# Replacements in a minibinder against a bacterial FeoA-like domain

The starting design was a 67-residue minibinder directed at a bacterial ferrous iron transporter FeoA-like domain-containing protein. All structures and outcomes described here were computed, not measured, and real binding may differ.

Target sequence: MKKSNITAEKQLLLKKLSMANSGDEGRIVSVHGDNRFLSRITSMGLTIGSAINVIQNENKRPILVHARDTMIAINRKECEKILLEVMEK

Starting design: MISREEVRKIARSFLAGEFGELEAELPDGTLLDINLVIKPEDIKLFFFDAETDRLVATEVVSFEELQ

Backbone model:
């Protein structure tokens, strides 16, 4: 049985998806925009509360995230509107 | 309307890393934002009107088709 060290002092950081780093693990806590933008994000399978892993964030390229069994490429301008809660590692 | 050939070109360019933003323009001047959902055997492309965020089209291309 493992001691619960992984849960007691874990820190959560809020950051825009556009500012996330490769390897960040987190979940979506808010989406800034009107209802059409929210619907756009939802149509790809991303909702508030979705767990995501940031696979790749390189300048001038779409940001790649992994959610469940899919990888999703999202342009940086849209990622400016998506707020993540990321677990500090 | 986005031709099948153009859909394949976009998918190939993405896989080859040959792009900045995923965008397109229709012949009438309508600007589109493109989001991709990549699955084990195919890519689903979502085309949104860049000004209104309205979904204009969805397309699916298999990795087999892109070889």
């Amino acid at each position: 049985m493992k001691k619960s060290n992984i849960t007691a002092e874990k820190q959560l950081l809020l950051k825009k998806l556009s500012m996330a780093n490769s390897g960040d693990e987190g979940r979506i806590v808010s989406v800034h925009g009107d209802n059409r933008f929210l619907s756009r994000i939802t149509s790809m399978g991303l909702t508030i509360g979705s767990a995501i892993n940031v696979i790749q964030n390189e300048n001038k390229r779409p940001i790649l995230v992994h959610a469940r069994d899919t990888m999703i490429a999202i342009n940086r301008k849209e990622c400016e509107k998506i707020l993540l809660e990321v677990m500090e590692k | 309307m986005i031709s099948r050939e153009e859909v394949r070109k976009i998918a190939r360019s993405f896989l080859a890393g040959e792009f900045g933003e995923l965008e397109a323009e229709l012949p009438d001047g309508t600007l589109l934002d493109i989001n991709l959902v990549i699955k084990p055997e195919d890519i689903k492309l979502f085309f949104f009107d860049a000004e209104t965020d309205r979904l204009v089209a969805t397309e699916v291309v298999s990795f087999e088709e892109l070889q």

The binder's second strand lay along a target strand, its L36 and I38 making backbone hydrogen bonds with target A73 and M71. On one side, binder D33, N35, V37, F46, F48 and D53 met a helical face that included target R36, F37, R40, S43 and M44. On the other, F14 of the binder's first helix rested on target L64 and A73, while F19 and L22 in the following loop lay against target P62.

1. L36E/I38V/D53N was predicted to impair binding severely. The mutant could not be placed reliably on the target, so its contacts were unknown. Burying a carboxylate against target A73 may have been costly, as may shortening the side chain that lay on target M71, but the three replacements could not be separated.

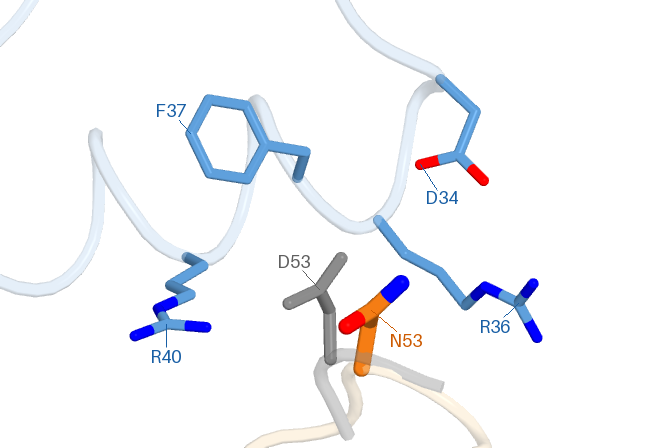
D53N near target D34, R36, F37 and R40, with the mutant overlaid on the earlier complex, the old side chain gray, the new one orange and target residues blue. Dashes in these pictures mark polar contacts in a single prediction; some don't hold up in repeat predictions, and the text doesn't count them.

2. G20E was predicted to be tolerated, with no clear gain. The loop glycine had only grazed target K60, R61 and P62, whereas the glutamate lay against K60. Despite the opposite charges, no salt bridge appeared, and the starting design was kept.

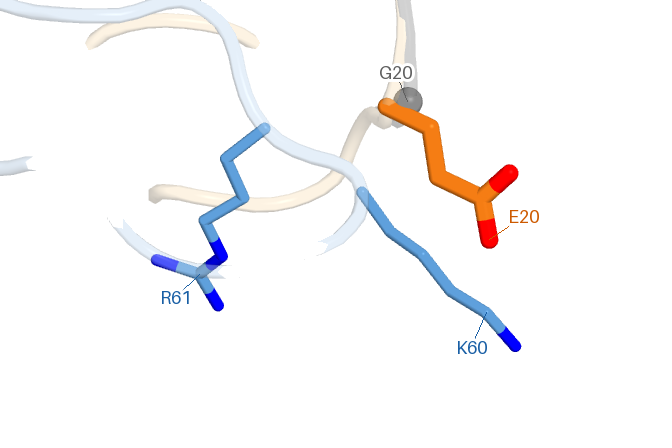
G20E beside target K60 and R61.

3. I34Y was predicted to be damaging. Both side chains at this second-strand position merely brushed target N75. Elsewhere, the binder gained a few contacts with target N75 and A73, but its E23 and D33 lost salt bridges to target K77 and R40, respectively. The larger ring may have acted indirectly, by shifting its neighbors.

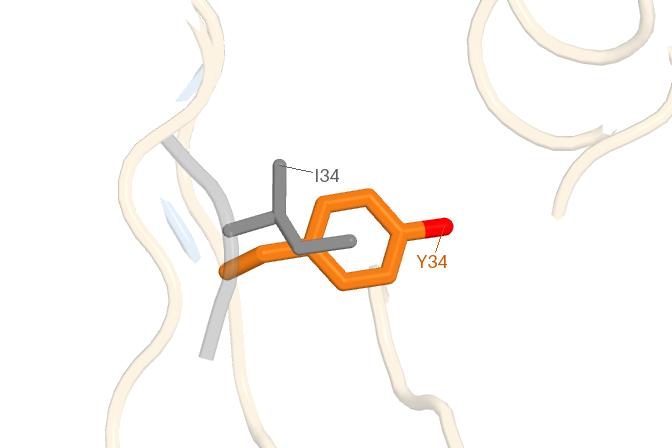
I34Y, with no target residue near enough to be drawn.

4. D53N alone left predicted binding essentially unchanged and was not retained. In this binder loop, aspartate had formed a salt bridge with target R40 while sitting near the like charge of target D34. Asparagine kept the packing on target R36 and F37 and hydrogen-bonded to R40, perhaps trading a weaker attraction for relief from repulsion. The result pointed to L36E, I38V or both as the trouble in the first mutant.

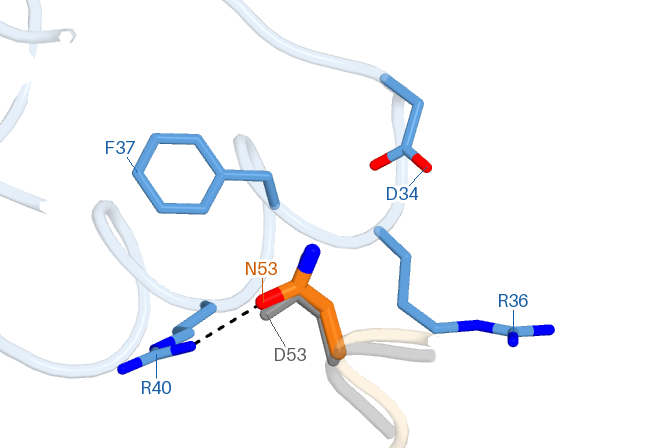
D53N among target D34, R36, F37 and R40.

5. G17A/E21K was predicted to impair binding. These loop positions had little contact before or after, binder residue 17 skimming target R61 and residue 21 staying near target N75. The salt bridge from binder E23 to target K77 disappeared. Reduced loop flexibility or a lysine near basic target residues might have been responsible, but the contacts did not settle it.

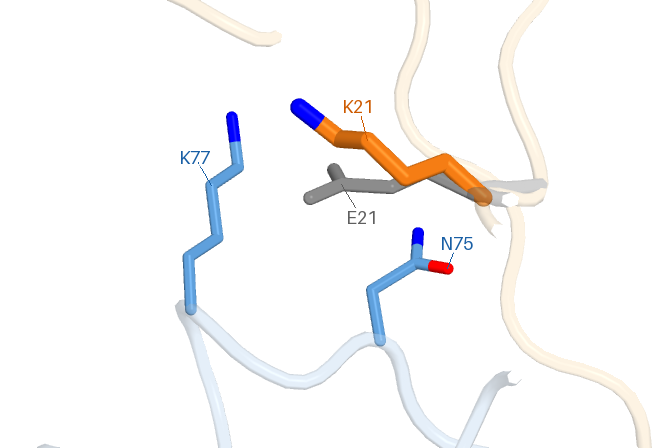
E21K near target N75 and K77.

6. D33S/L36F/F46Y was predicted to be highly damaging, and no dependable arrangement of the complex emerged. Serine could not reproduce the salt bridges from binder D33 to target R40 and K77. Phenylalanine added bulk where binder L36 had fitted against target A73, and tyrosine added a hydroxyl to the ring that had covered target S43 and M44. Any of these could have contributed.

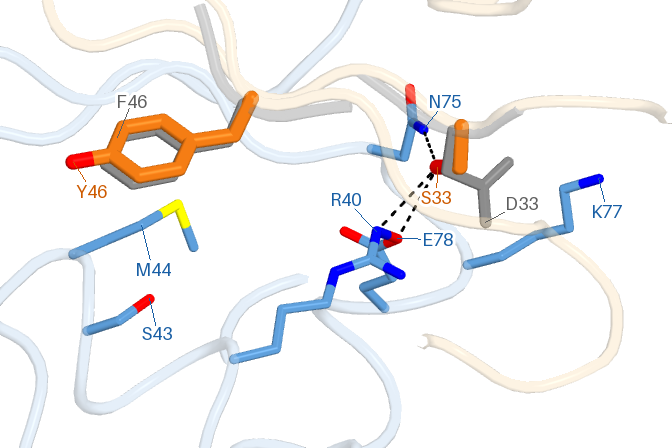
D33S and F46Y with target R40, S43, M44, N75, K77 and E78.

7. For G20F, the prediction was neutral. The ring rested on target K60, as glutamate had done. This loop position seemed to have room for very different side chains, although neither helped by itself, and the glycine stayed.

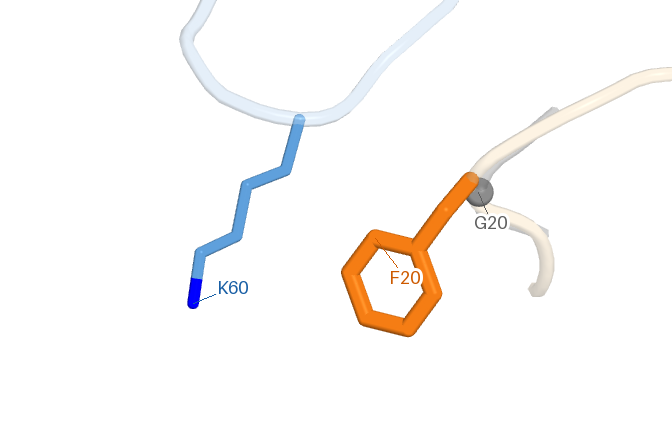
G20F beside target K60.

8. F14M/N35D was predicted to impair binding greatly, leaving the binder's placement uncertain. Binder F14 had covered target L64 and A73, and binder N35 had hydrogen-bonded to both target R40 and E78. Methionine lacked the flat ring, while aspartate would bring a negative charge toward E78 and could no longer donate a side-chain hydrogen bond. Their separate costs were unresolved.

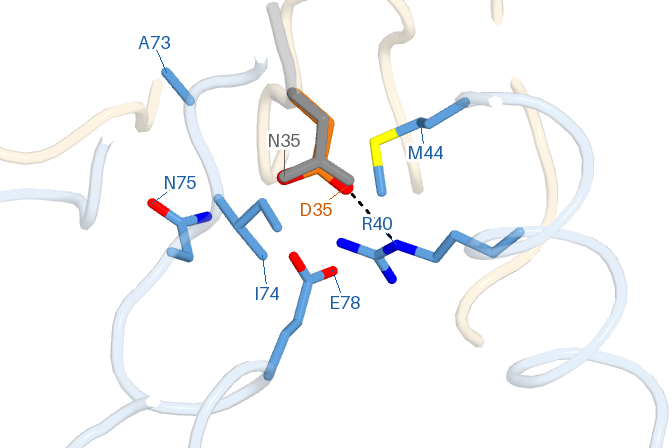
N35D with target R40, M44, A73, I74, N75 and E78.

9. F14L was predicted to be severely damaging on its own. Again there was no trustworthy complex to inspect. Leucine preserved the hydrophobic character of this helix position, so the size or shape of the phenylalanine probably mattered, either against target L64 and A73 or within the binder's own fold. That reading also suited the earlier methionine mutant.

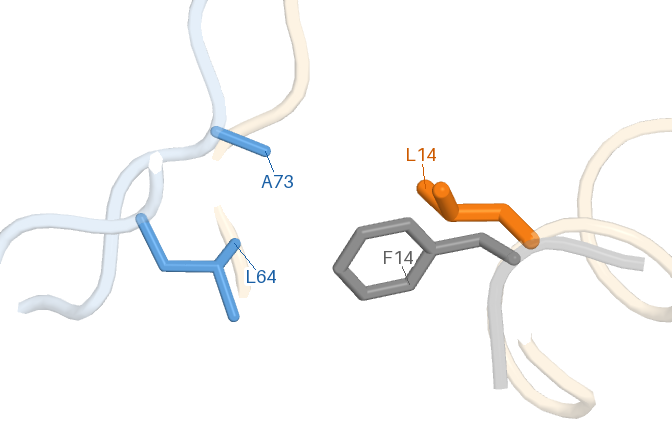
F14L facing target L64 and A73.

10. A large loss of binding was predicted for D53T, which could not be confidently positioned. Losing the salt bridge to target R40 seemed an insufficient explanation, since asparagine had been tolerated. Threonine branches close to the backbone and may have distorted the binder loop or fitted poorly against target R36, F37 and R40.

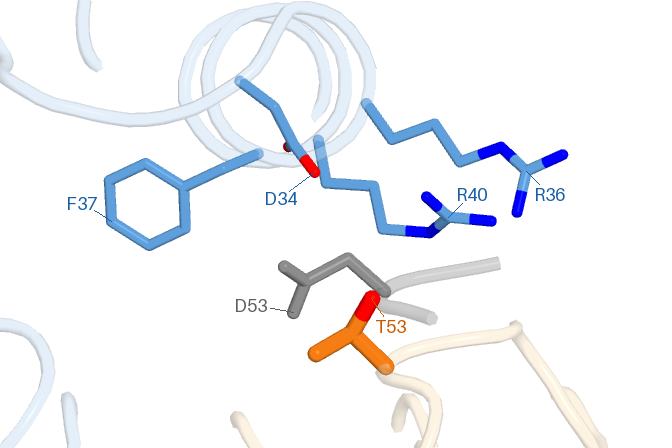
D53T near target D34, R36, F37 and R40.

11. F19Y/N35D was predicted to be damaging. The binder's new tyrosine kept the contact with target P62, added one with R61 and hydrogen-bonded to Q56. Its aspartate stayed on target M44 but exchanged hydrogen bonds with target R40 and E78 for one to the N75 backbone, and sat near the like charge of E78. The salt bridge from binder E23 to target K77 was also lost. Repulsion at position 35 was plausible, though the tyrosine could have shared the blame.

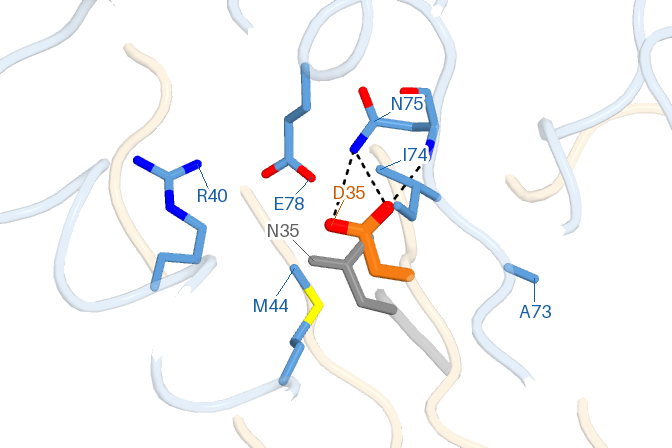
N35D amid target R40, M44, A73, I74, N75 and E78.

12. F19A was predicted to be strongly advantageous and gave the best design so far. Alanine gave up the ring's packing on target P62 and made only glancing contact with target K60 and R61. However, binder F14 and E18 gained backbone hydrogen bonds to target R61, and binder E21 bonded to the backbone of target R76, while binder V37 lost contact with target I72. Removing the ring may have let the loop settle more favorably against the target.

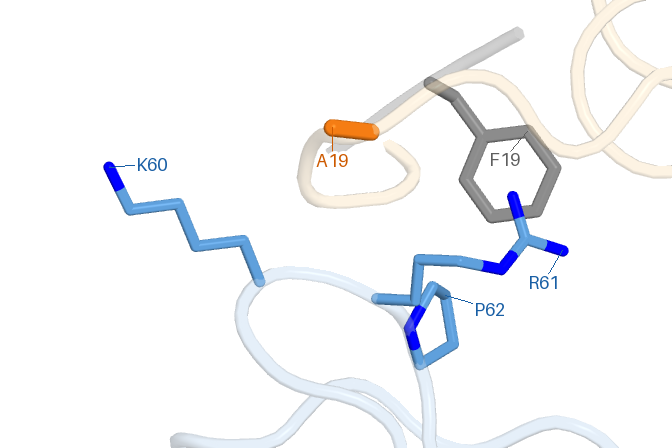
F19A near target K60, R61 and P62.

13. D33K/F48W/D53H, added to the F19A design, was predicted to improve binding, and all three replacements were carried forward. Lysine at binder position 33 made little contact, giving up the salt bridges to target R40 and K77 but also removing a like charge near target E78. Tryptophan offered a broader ring to target R40. Histidine packed against target R36, F37 and R40 and hydrogen-bonded to R40, without a negative charge beside target D34. Binder N35 gained a hydrogen bond to the target A73 backbone, although the three bonds gained with F19A vanished. No single replacement could be credited.

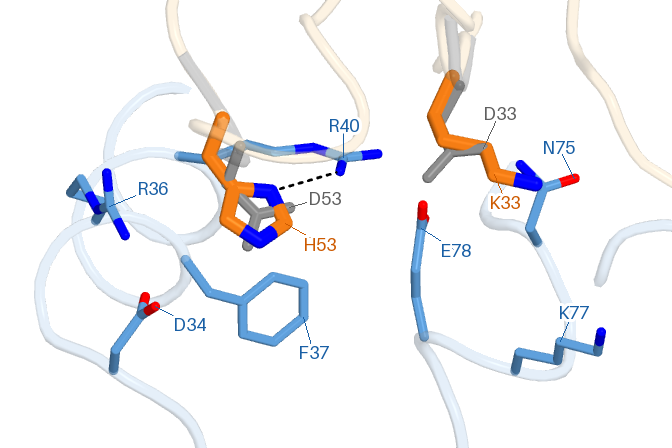
D53H and D33K with target D34, R36, F37, R40, N75, K77 and E78.

14. H53Y, made in this best design so far, was predicted to impair binding sharply. Of the histidine's three target partners, tyrosine kept only R36, losing F37 and R40 along with the hydrogen bond. Binder N35 also lost its bond to target A73, and a few new contacts elsewhere did not compensate. The site appeared to suit a compact side chain able to bond to R40, so histidine was kept.

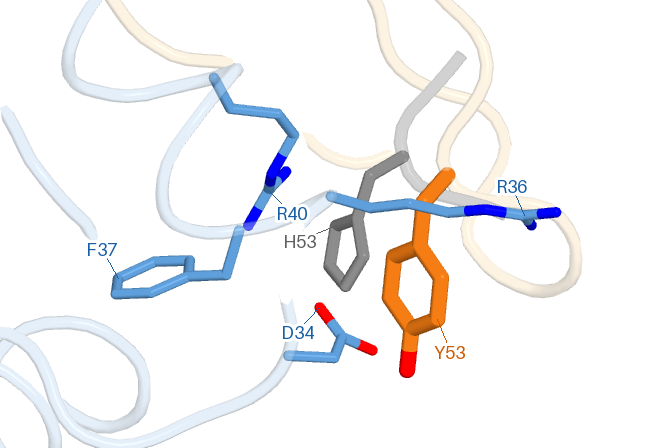
H53Y near target D34, R36, F37 and R40.

15. L22N was predicted to be very damaging, and the model found no convincing placement for it. The binder's loop leucine had rested on target P62 while its backbone hydrogen-bonded to target N75. Asparagine could in principle make the same backbone bond, but its polar side chain probably removed the hydrophobic support that held the loop in place.

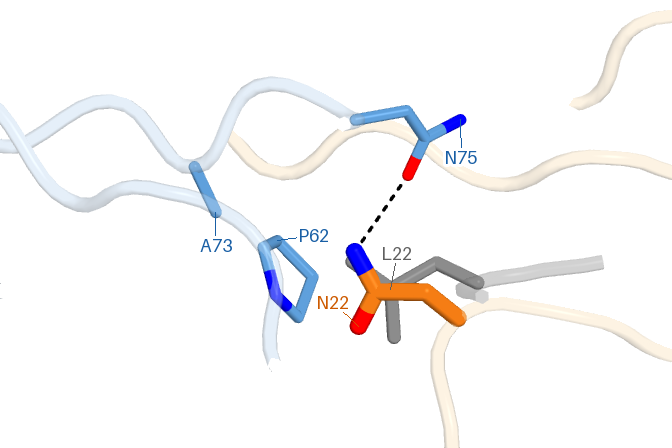
L22N with target P62, A73 and N75.

16. G20E/V37F was predicted to improve binding, and both replacements were kept. Glutamate again lay against target K60. On the binder's second strand, valine had by now packed only against target T70, whereas phenylalanine reached target M44, T70 and I72. Fuller coverage of that patch was the likelier source of the gain, since G20E had been neutral alone, although only in the starting design.

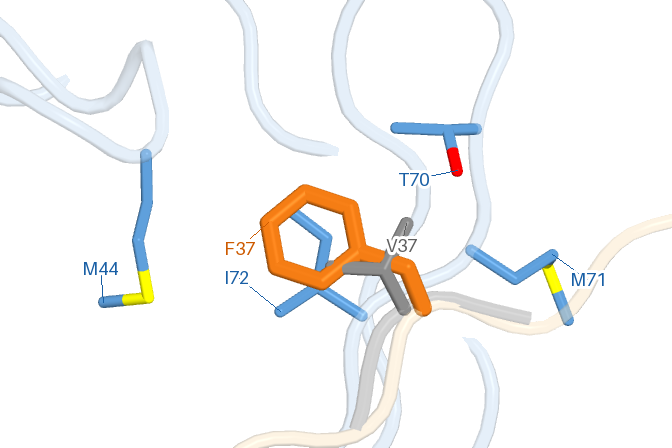
V37F against target M44, T70, M71 and I72.

The best design overall carried F19A/G20E/D33K/V37F/F48W/D53H. It had a confidently modelled interface and was predicted to bind much better than the starting design.

Final design: MISREEVRKIARSFLAGEAEELEAELPDGTLLKINLFIKPEDIKLFFWDAETHRLVATEVVSFEELQ

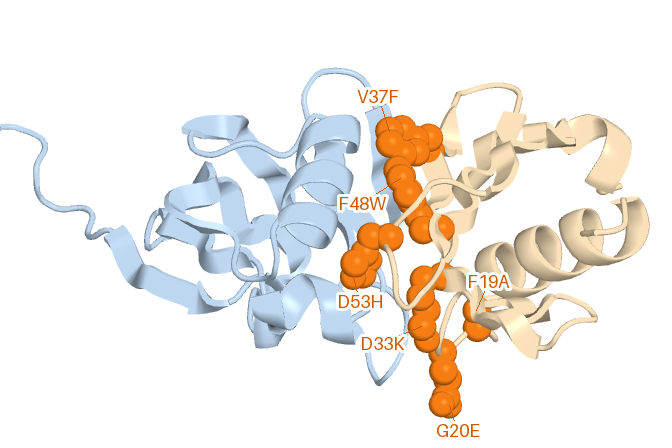
The final complex, with the target pale blue, the binder pale orange and the side chains that differ from the start shown as orange spheres.

For this target, the predictions favored a binder strand paired through L36 and I38 with target A73 and M71, with hydrophobic support from binder F14 near target A73 and binder L22 on target P62. Toward the helical face, the best combination placed phenylalanine at binder position 37 over target M44, T70 and I72, tryptophan at 48 against target R40 and M44, and asparagine at 35 as a hydrogen-bonding partner. Binder position 53 suited a compact, polar side chain that could bond to target R40, such as histidine, aspartate or asparagine. Alanine was preferred to phenylalanine at binder position 19, while position 20 was permissive.

The predictions argued against leucine at binder position 14, asparagine at 22, tyrosine at 34, and threonine or tyrosine at 53. Replacing binder L36 or placing aspartate at 35 also looked unfavorable, although these were tested only alongside other replacements.